User: The target is a carrier domain-containing protein from Budviciaceae: MDYLQQSKTILSGCLSVPVDRIEADSTLEGLKPGLDSVTFASIMMEVERRVKKEVPAAEWLDLETAADLARILERHGRE

The starting binder is a nanobody: QVQLVESGGGLVQPGRSLRLSCAASGYRGDLYMAAWYRQAPGKQRELVASIVVADRIDYADSVKGRFTISRDNGKNTVYLQMNSLKPEDTAVYYCNVNGRDYWGQGTQVTVSS

Co-folded model of the target and the binder:
Amino acid sequence: MDYLQQSKTILSGCLSVPVDRIEADSTLEGLKPGLDSVTFASIMMEVERRVKKEVPAAEWLDLETAADLARILERHGRE
Amino acid sequence: QVQLVESGGGLVQPGRSLRLSCAASGYRGDLYMAAWYRQAPGKQRELVASIVVADRIDYADSVKGRFTISRDNGKNTVYLQMNSLKPEDTAVYYCNVNGRDYWGQGTQVTVSS
């Protein structure tokens, strides 16, 4: 599974959005208006479960799109 | 419609403390991540501290042990407690929330004898 597909799978589950409606440039806020802390934490947990480590806070700051999430997965999944 | 207002800066002597506040308005949802940046004259903006939900906090090496980022649960407010201030901390401080490309005017911190 490529990292973009993993990102879409995570977002589909955490945001309750059909995976076929998620594109690389889809924003988290656009997919789920009013995104809250609980939902954002669930995305973080699912990423960290897959890469088996904590991702530093600074890396989450640039997360806006499905492609951004894929980049986090790729960066930490290569180890 | 998102607005960020930084406050709490000032002129202080080395070794003193300041507490910065960042008020965010116009957001739907809540603040799930926030950061403080600073920019000194002639330098590029640098990340100082960041906080994301689930207790994820990072600091720049130059401020570790002296600065503390926090947020008020249930409010759209972020804080930076700055202790043991040094002249090198002199800069305009900016907050950023939820990774959005919105910036306020910043708040000036000047540490000088």
């Amino acid at each position: 599974m490529d990292y973009l597909q993993q990102s879409k799978t995570i977002l589909s589950g955490c945001l309750s959005v059909p995976v076929d409606r998620i594109e690389a440039d889809s924003t988290l806020e656009g997919l789920k208006p009013g995104l809250d802390s609980v939902t954002f934490a669930s995305i973080m947990m699912e990423v960290e479960r897959r890469v088996k480590k904590e991702v530093p806070a600074a890396e989450w700051l640039d997360l806006e799109t499905a492609a951004d999430l894929a980049r986090i997965l790729e960066r930490h999944g290569r180890e | 419609q998102v607005q960020l207002v930084e406050s709490g800066g000032g002129l202080v002597q080395p070794g003193r403390s300041l507490r910065l506040s960042c008020a965010a308005s116009g957001y739907r949802g809540d603040l799930y991540m926030a950061a403080w940046y600073r920019q000194a004259p002639g330098k590029q903006r640098e990340l100082v501290a960041s906080i994301v939900v689930a207790d994820r906090i990072d600091y720049a090496d130059s401020v570790k042990g002296r600065f503390t980022i926090s947020r008020d649960n249930g409010k759209n407010t972020v804080y930076l407690q700055m202790n043991s201030l040094k002249p090198e901390d002199t800069a305009v401080y900016y907050c950023n929330v939820n990774g959005r490309d919105y910036w306020g005017q910043g708040t000036q911190v000047t540490v000088s004898s």

How does it sit?

Model: All structures and binding effects here are computed, not measured, and numbering is sequential along each chain. The binder's CDR1 lies against target Glu29, Leu35 through Ser37, and Phe40. Its CDR2 reaches target Met44, Glu48, Glu54, Ala57 and Ala58, while several binder residues surround target Leu61.

User: Binder Leu31 grazes target Ser37, while Tyr32 hydrogen-bonds to target Glu29 and rests against Leu35, Ser37 and Phe40. Do Leu31Gln and Tyr32Glu make a better predicted binder?

Model: No, a far worse one, with no reliable pose. Trading a ring for a negative charge near target Glu29 may be responsible, though neither replacement is isolated.

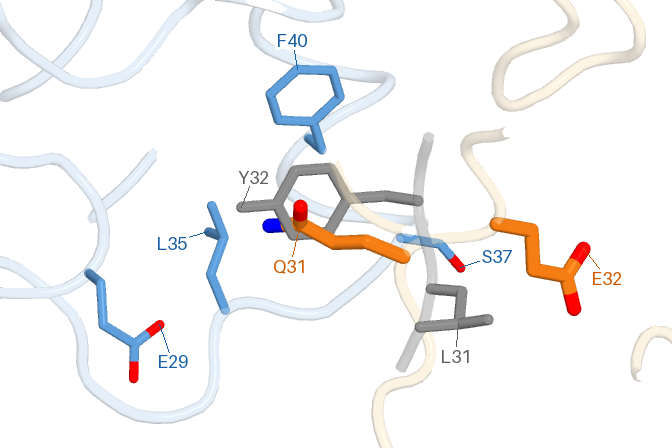
Tyr32Glu and Leu31Gln beside target Glu29, Leu35, Ser37 and Phe40, with old side chains gray, new ones orange and target residues blue. Here and below, any dashes link polar atoms that lie close in one sampled model; the text counts only contacts that most of the models share.

User: Binder Asp30 hydrogen-bonds to target Ser37, and Asp58 to the backbone of target Ala57 and Ala58. Is a design with Asp30Leu, Leu31Phe, Tyr32Phe and Asp58Pro likely to gain or lose affinity?

Model: Likely to lose a great deal. No convincing pose emerges, perhaps because several hydrogen-bonding side chains disappear together.

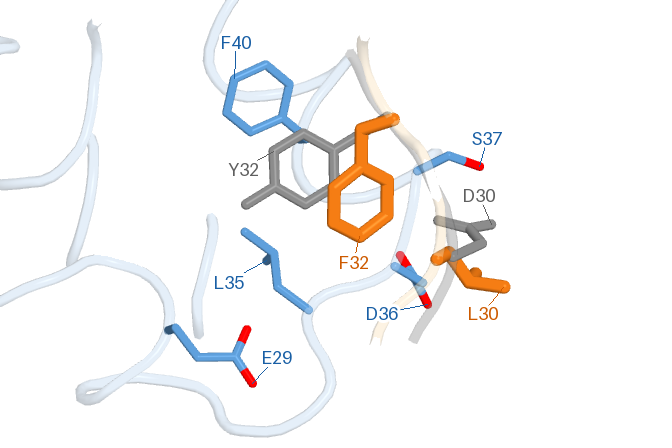
Tyr32Phe and Asp30Leu beside target Glu29, Leu35, Asp36, Ser37 and Phe40.

User: With Asp58Ile alone at that backbone contact, is the design predicted to bind more strongly?

Model: No, more weakly, and its placement is uncertain. Isoleucine's side chain cannot hydrogen-bond to the target backbone, a plausible cause.

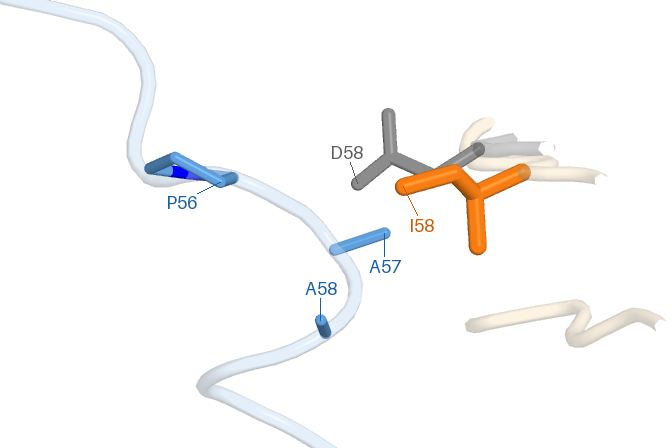
Asp58Ile beside target Pro56, Ala57 and Ala58.

User: Binder Gly29 brushes target Gly34 and Leu35, and Gly99 brushes target Leu61. Do Gly29Ser and Gly99Thr improve predicted binding?

Model: Yes, and this becomes the running best. Ser29 settles against target Gly34 and Leu35, hydrogen-bonding to the latter's backbone. Thr99 just reaches target Glu29, and binder Arg100 gains a salt bridge with target Asp62. Either replacement might also steady its loop.

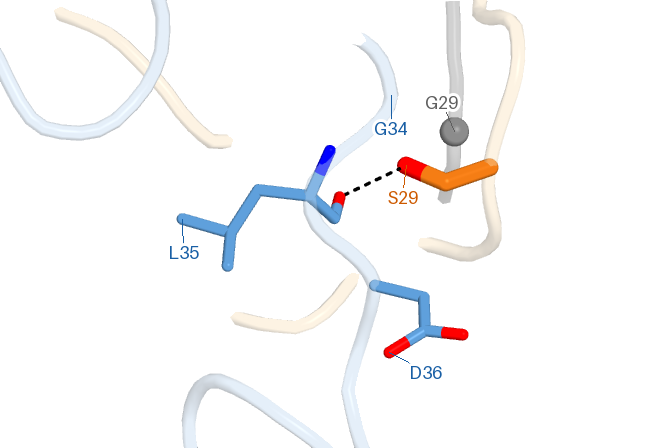
Gly29Ser beside target Gly34, Leu35 and Asp36.

User: Binder Tyr32 now also touches target Asp36. Is Tyr32Gly likely to gain or lose affinity?

Model: Likely to lose heavily, with no dependable pose. Glycine has no side chain to cover target Leu35 through Ser37 and Phe40, suggesting the ring is an anchor.

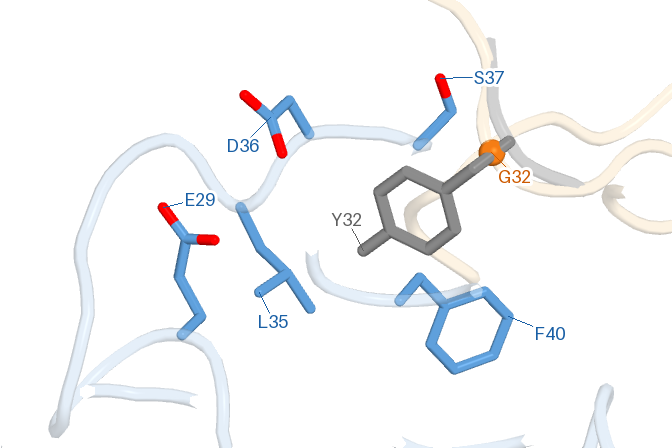
Tyr32Gly beside target Glu29, Leu35, Asp36, Ser37 and Phe40.

User: Binder Arg56 meets target Met44 and Glu54 and forms a salt bridge with Glu48. Is Arg56Lys with Tyr32Leu predicted to bind more strongly?

Model: No, more weakly. Lys56 pairs with both target glutamates, while Leu32 keeps the packing but loses the bond to target Glu29. Either replacement could be responsible.

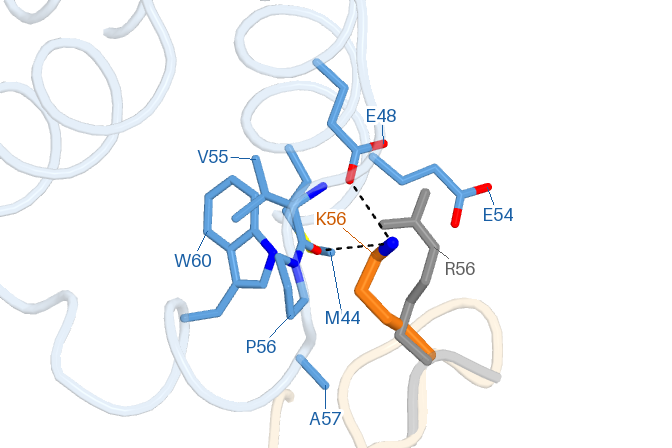
Arg56Lys beside target Met44, Glu48, Glu54, Val55, Ala57 and Trp60.

User: Binder Ile57 only skims target Ala57. Does Ile57Thr make a better predicted binder?

Model: Yes, and it joins the running best. Threonine skims the same residue. Binder Arg56 gains a hydrogen bond to the backbone of target Val55, but other contacts disappear, so the contacts offer no clear explanation.

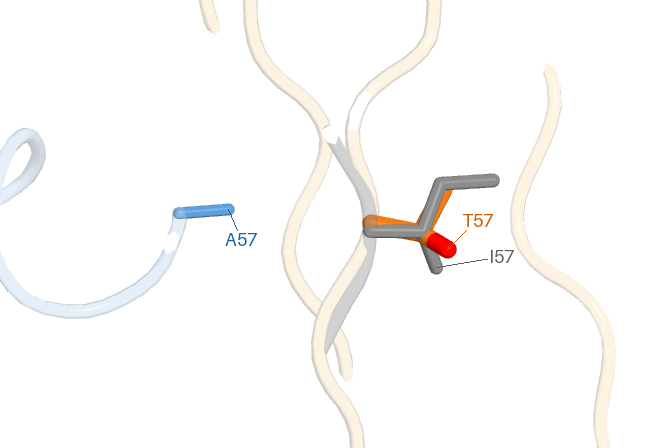
Ile57Thr beside target Ala57.

User: Binder Met33 lies against target Phe40 and Leu61. Is Met33Arg likely to gain or lose affinity?

Model: Likely to gain, so it carries forward. Arginine keeps both contacts, hydrogen-bonds to the backbone of target Trp60, Leu61 and Leu63, and forms a salt bridge with Glu64. Its long stem probably stands in for methionine while its charged tip satisfies backbone oxygens.

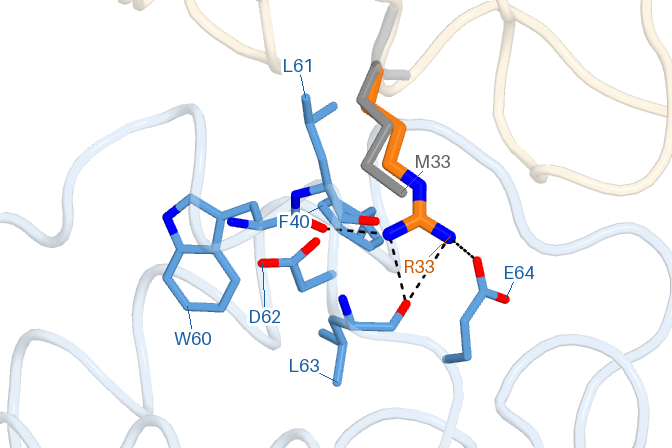
Met33Arg beside target Phe40 and Trp60 through Glu64.

User: Binder Ser50 rests on target Leu61, Ala34 grazes it, Leu31 grazes target Ser37, and Asp101 has no lasting contact. Are Leu31Met, Ala34Ser, Ser50Gly and Asp101Arg together predicted to strengthen binding?

Model: Yes, and all four enter the running best. None makes much contact, but binder Val52 now reaches target Leu61, and Arg56 and Asp58 regain bonds to the target backbone. Extra room at position 50 or added positive charge near an acidic target might help; the credit cannot be divided.

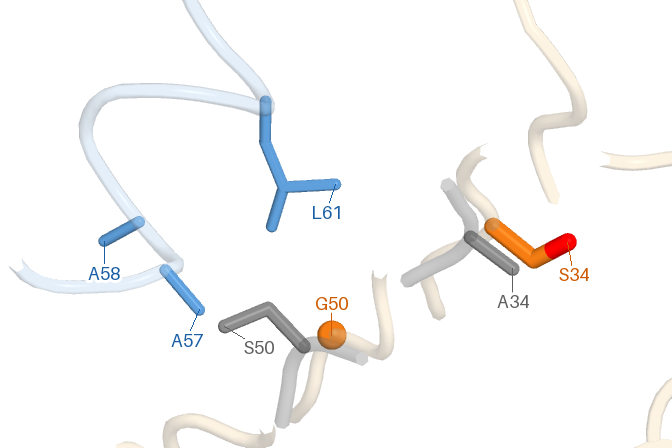
Ser50Gly and Ala34Ser beside target Ala57, Ala58 and Leu61.

User: Binder Arg28 touches target Gly34 and Ile51 skims target Leu61, while Asp30 and Asp58 bond to target Ser37 and Ala58, respectively. Do Arg28Asn, Asp30Glu, Ile51Pro and Asp58Tyr improve predicted binding?

Model: No, it is far worse. Asn28 loses contact, and positions 29, 30 and 58 lose their bonds to the target backbone. Proline may also distort the binder strand leading into CDR2.

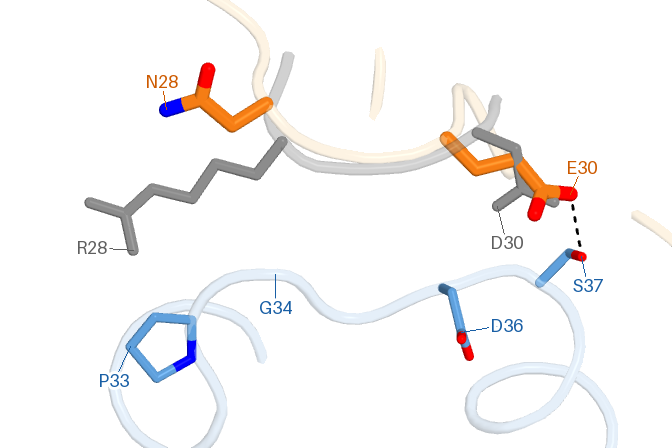
Asp30Glu and Arg28Asn beside target Pro33, Gly34, Asp36 and Ser37.

User: At those same two aspartates, is Asp30Pro with Asp58Asn likely to gain or lose affinity?

Model: Likely to lose. Pro30 touches target Asp36 and Asn58 touches target Ala58, but neither hydrogen-bonds. Those bonds probably matter, though their shares are unresolved.

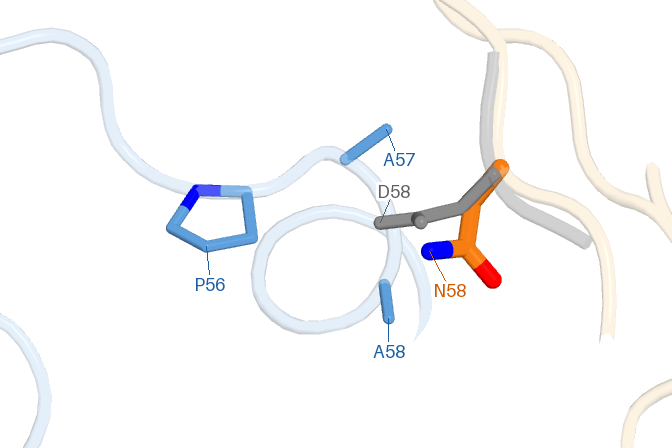
Asp58Asn beside target Pro56, Ala57 and Ala58.

User: Binder Thr99 now leans on target Glu29. Is Thr99Arg predicted to bind more strongly?

Model: No, it appears comparable, so threonine stays. Arginine touches the glutamate without forming a salt bridge, which may be why its charge adds nothing evident.

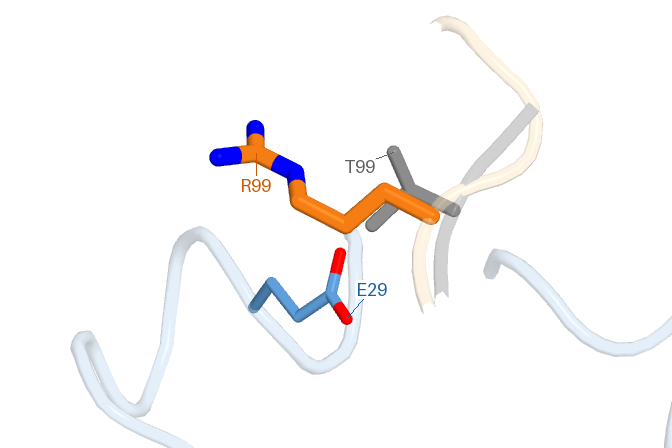
Thr99Arg beside target Glu29.

User: Binder Tyr32 still bonds to target Glu29 and covers Leu35 through Ser37 and Phe40. Does Tyr32Leu alone make a better predicted binder?

Model: No, a worse one. Leucine retains the packing partners but not the bond. Losing either the hydroxyl or the broad, flat ring could explain it.

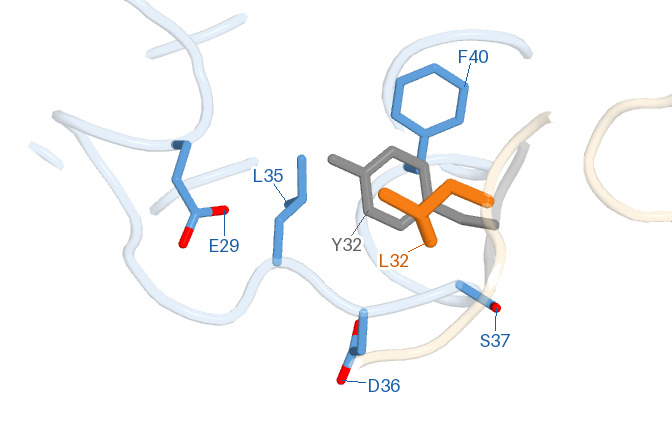
Tyr32Leu beside target Glu29, Leu35, Asp36, Ser37 and Phe40.

User: Binder Ala35 touches target Leu61, while Arg56 and Arg100 pair with target Glu48 and Asp62, respectively. Is a design with Tyr32Gln, Ala35Val, Arg56Lys and Arg100Leu likely to gain or lose affinity?

Model: Likely to lose a lot. Gln32 bonds to the backbone of target Leu35 instead of Glu29, and Val35 still touches target Leu61. Lys56 keeps its salt bridge but drops the bond to target Val55, and Leu100 loses contact. These losses plausibly add up.

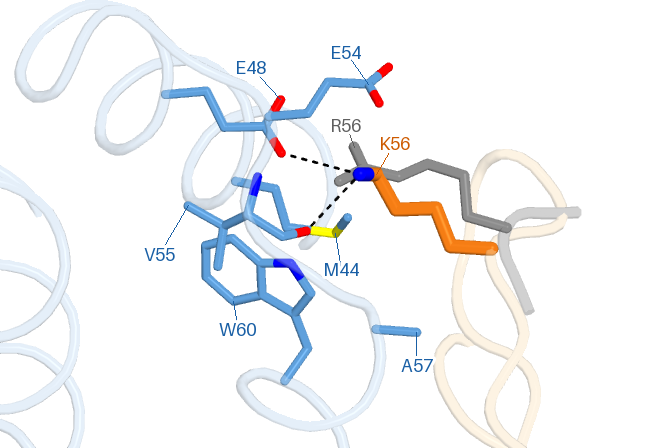
Arg56Lys beside target Met44, Glu48, Glu54, Val55, Ala57 and Trp60.

User: Binder Tyr32 and Thr99 both meet target Glu29. Is Tyr32Phe with Thr99Tyr predicted to bind more strongly?

Model: No, about equally, so the running best stands. Phe32 keeps the packing without the hydrogen bond, while target Glu29 touches binder Tyr99 and gains a salt bridge with binder Arg101 and a bond to Tyr102. The ring may matter more than the hydroxyl, or these new contacts may compensate.

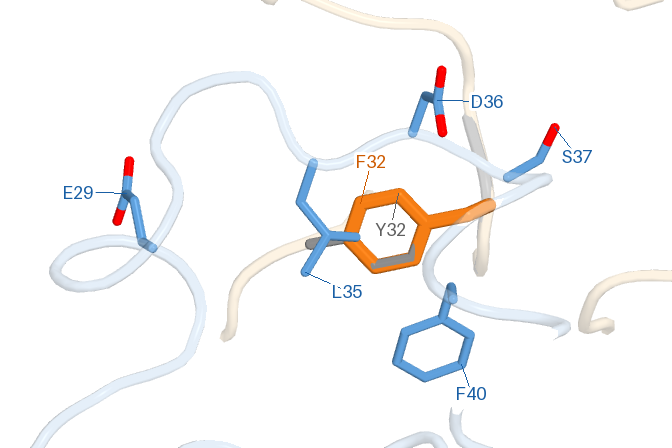
Tyr32Phe beside target Glu29, Leu35, Asp36, Ser37 and Phe40.

User: Binder Gly50 only brushes target Leu61. Does Gly50Leu improve predicted binding?

Model: No, it worsens it. Leucine contacts target Ala57, Ala58 and Leu61, but binder Val52 and Asp58 lose packing there. The bulk seems to crowd out its neighbours.

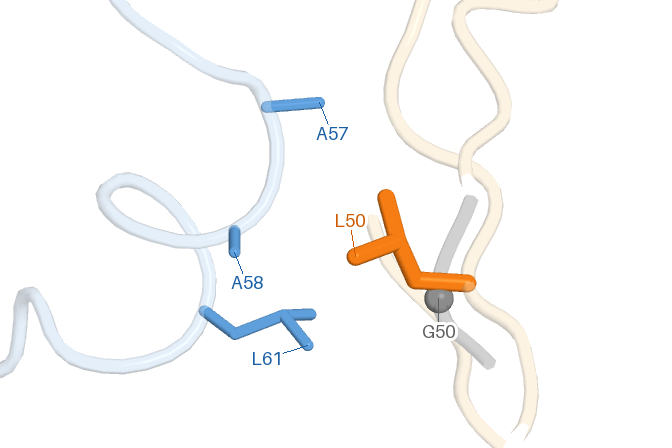
Gly50Leu beside target Ala57, Ala58 and Leu61.

User: Binder Asn98 makes slight contact with target Glu29. Is Asn98Gly likely to gain or lose affinity?

Model: Likely to lose. Glycine grazes target Glu29 and Glu64, and the contacts do not explain the drop. A looser CDR3 is one possibility.

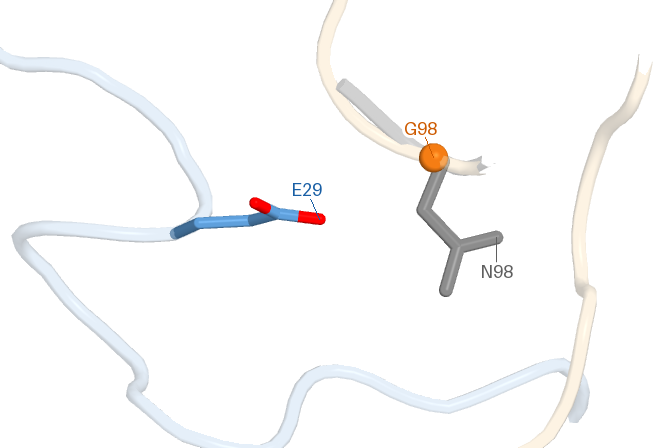
Asn98Gly beside target Glu29.

User: Which design is best overall?

Model: The one carrying Gly29Ser, Leu31Met, Met33Arg, Ala34Ser, Ser50Gly, Ile57Thr, Gly99Thr and Asp101Arg. It is predicted to bind far better than the start, with a confidently modelled interface: QVQLVESGGGLVQPGRSLRLSCAASGYRSDMYRSAWYRQAPGKQRELVAGIVVADRTDYADSVKGRFTISRDNGKNTVYLQMNSLKPEDTAVYYCNVNTRRYWGQGTQVTVSS

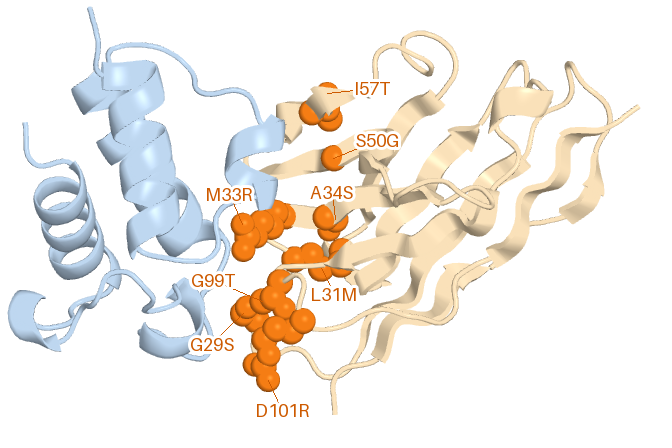
The final complex, with the target pale blue, the binder pale orange and side chains differing from the start as orange spheres.

User: What does this target want from a binder?

Model: The predictions favor an aromatic ring at binder position 32, against target Leu35 through Ser37 and Phe40. They favor arginine at 33, lying across target Phe40 and Leu61 and bonding to the backbone of Trp60 and Leu63. Short polar side chains appear to suit the other exposed target backbone: binder Ser29 at Leu35, Asp30 at Ser37 and Asp58 at Ala58. Binder Arg56 and Arg100 complement target Glu48 and Asp62, and Val52 and Val53 supply compact hydrophobic packing, though none of these four is varied alone.

Binder position 99 tolerates larger side chains, and threonine is preferred to isoleucine at 57. The predictions argue against removing the ring at 32, bulk at 50, glycine at 98 and giving up the aspartate at 58. Replacing Asp30 also looks risky, although that evidence comes only from combined replacements.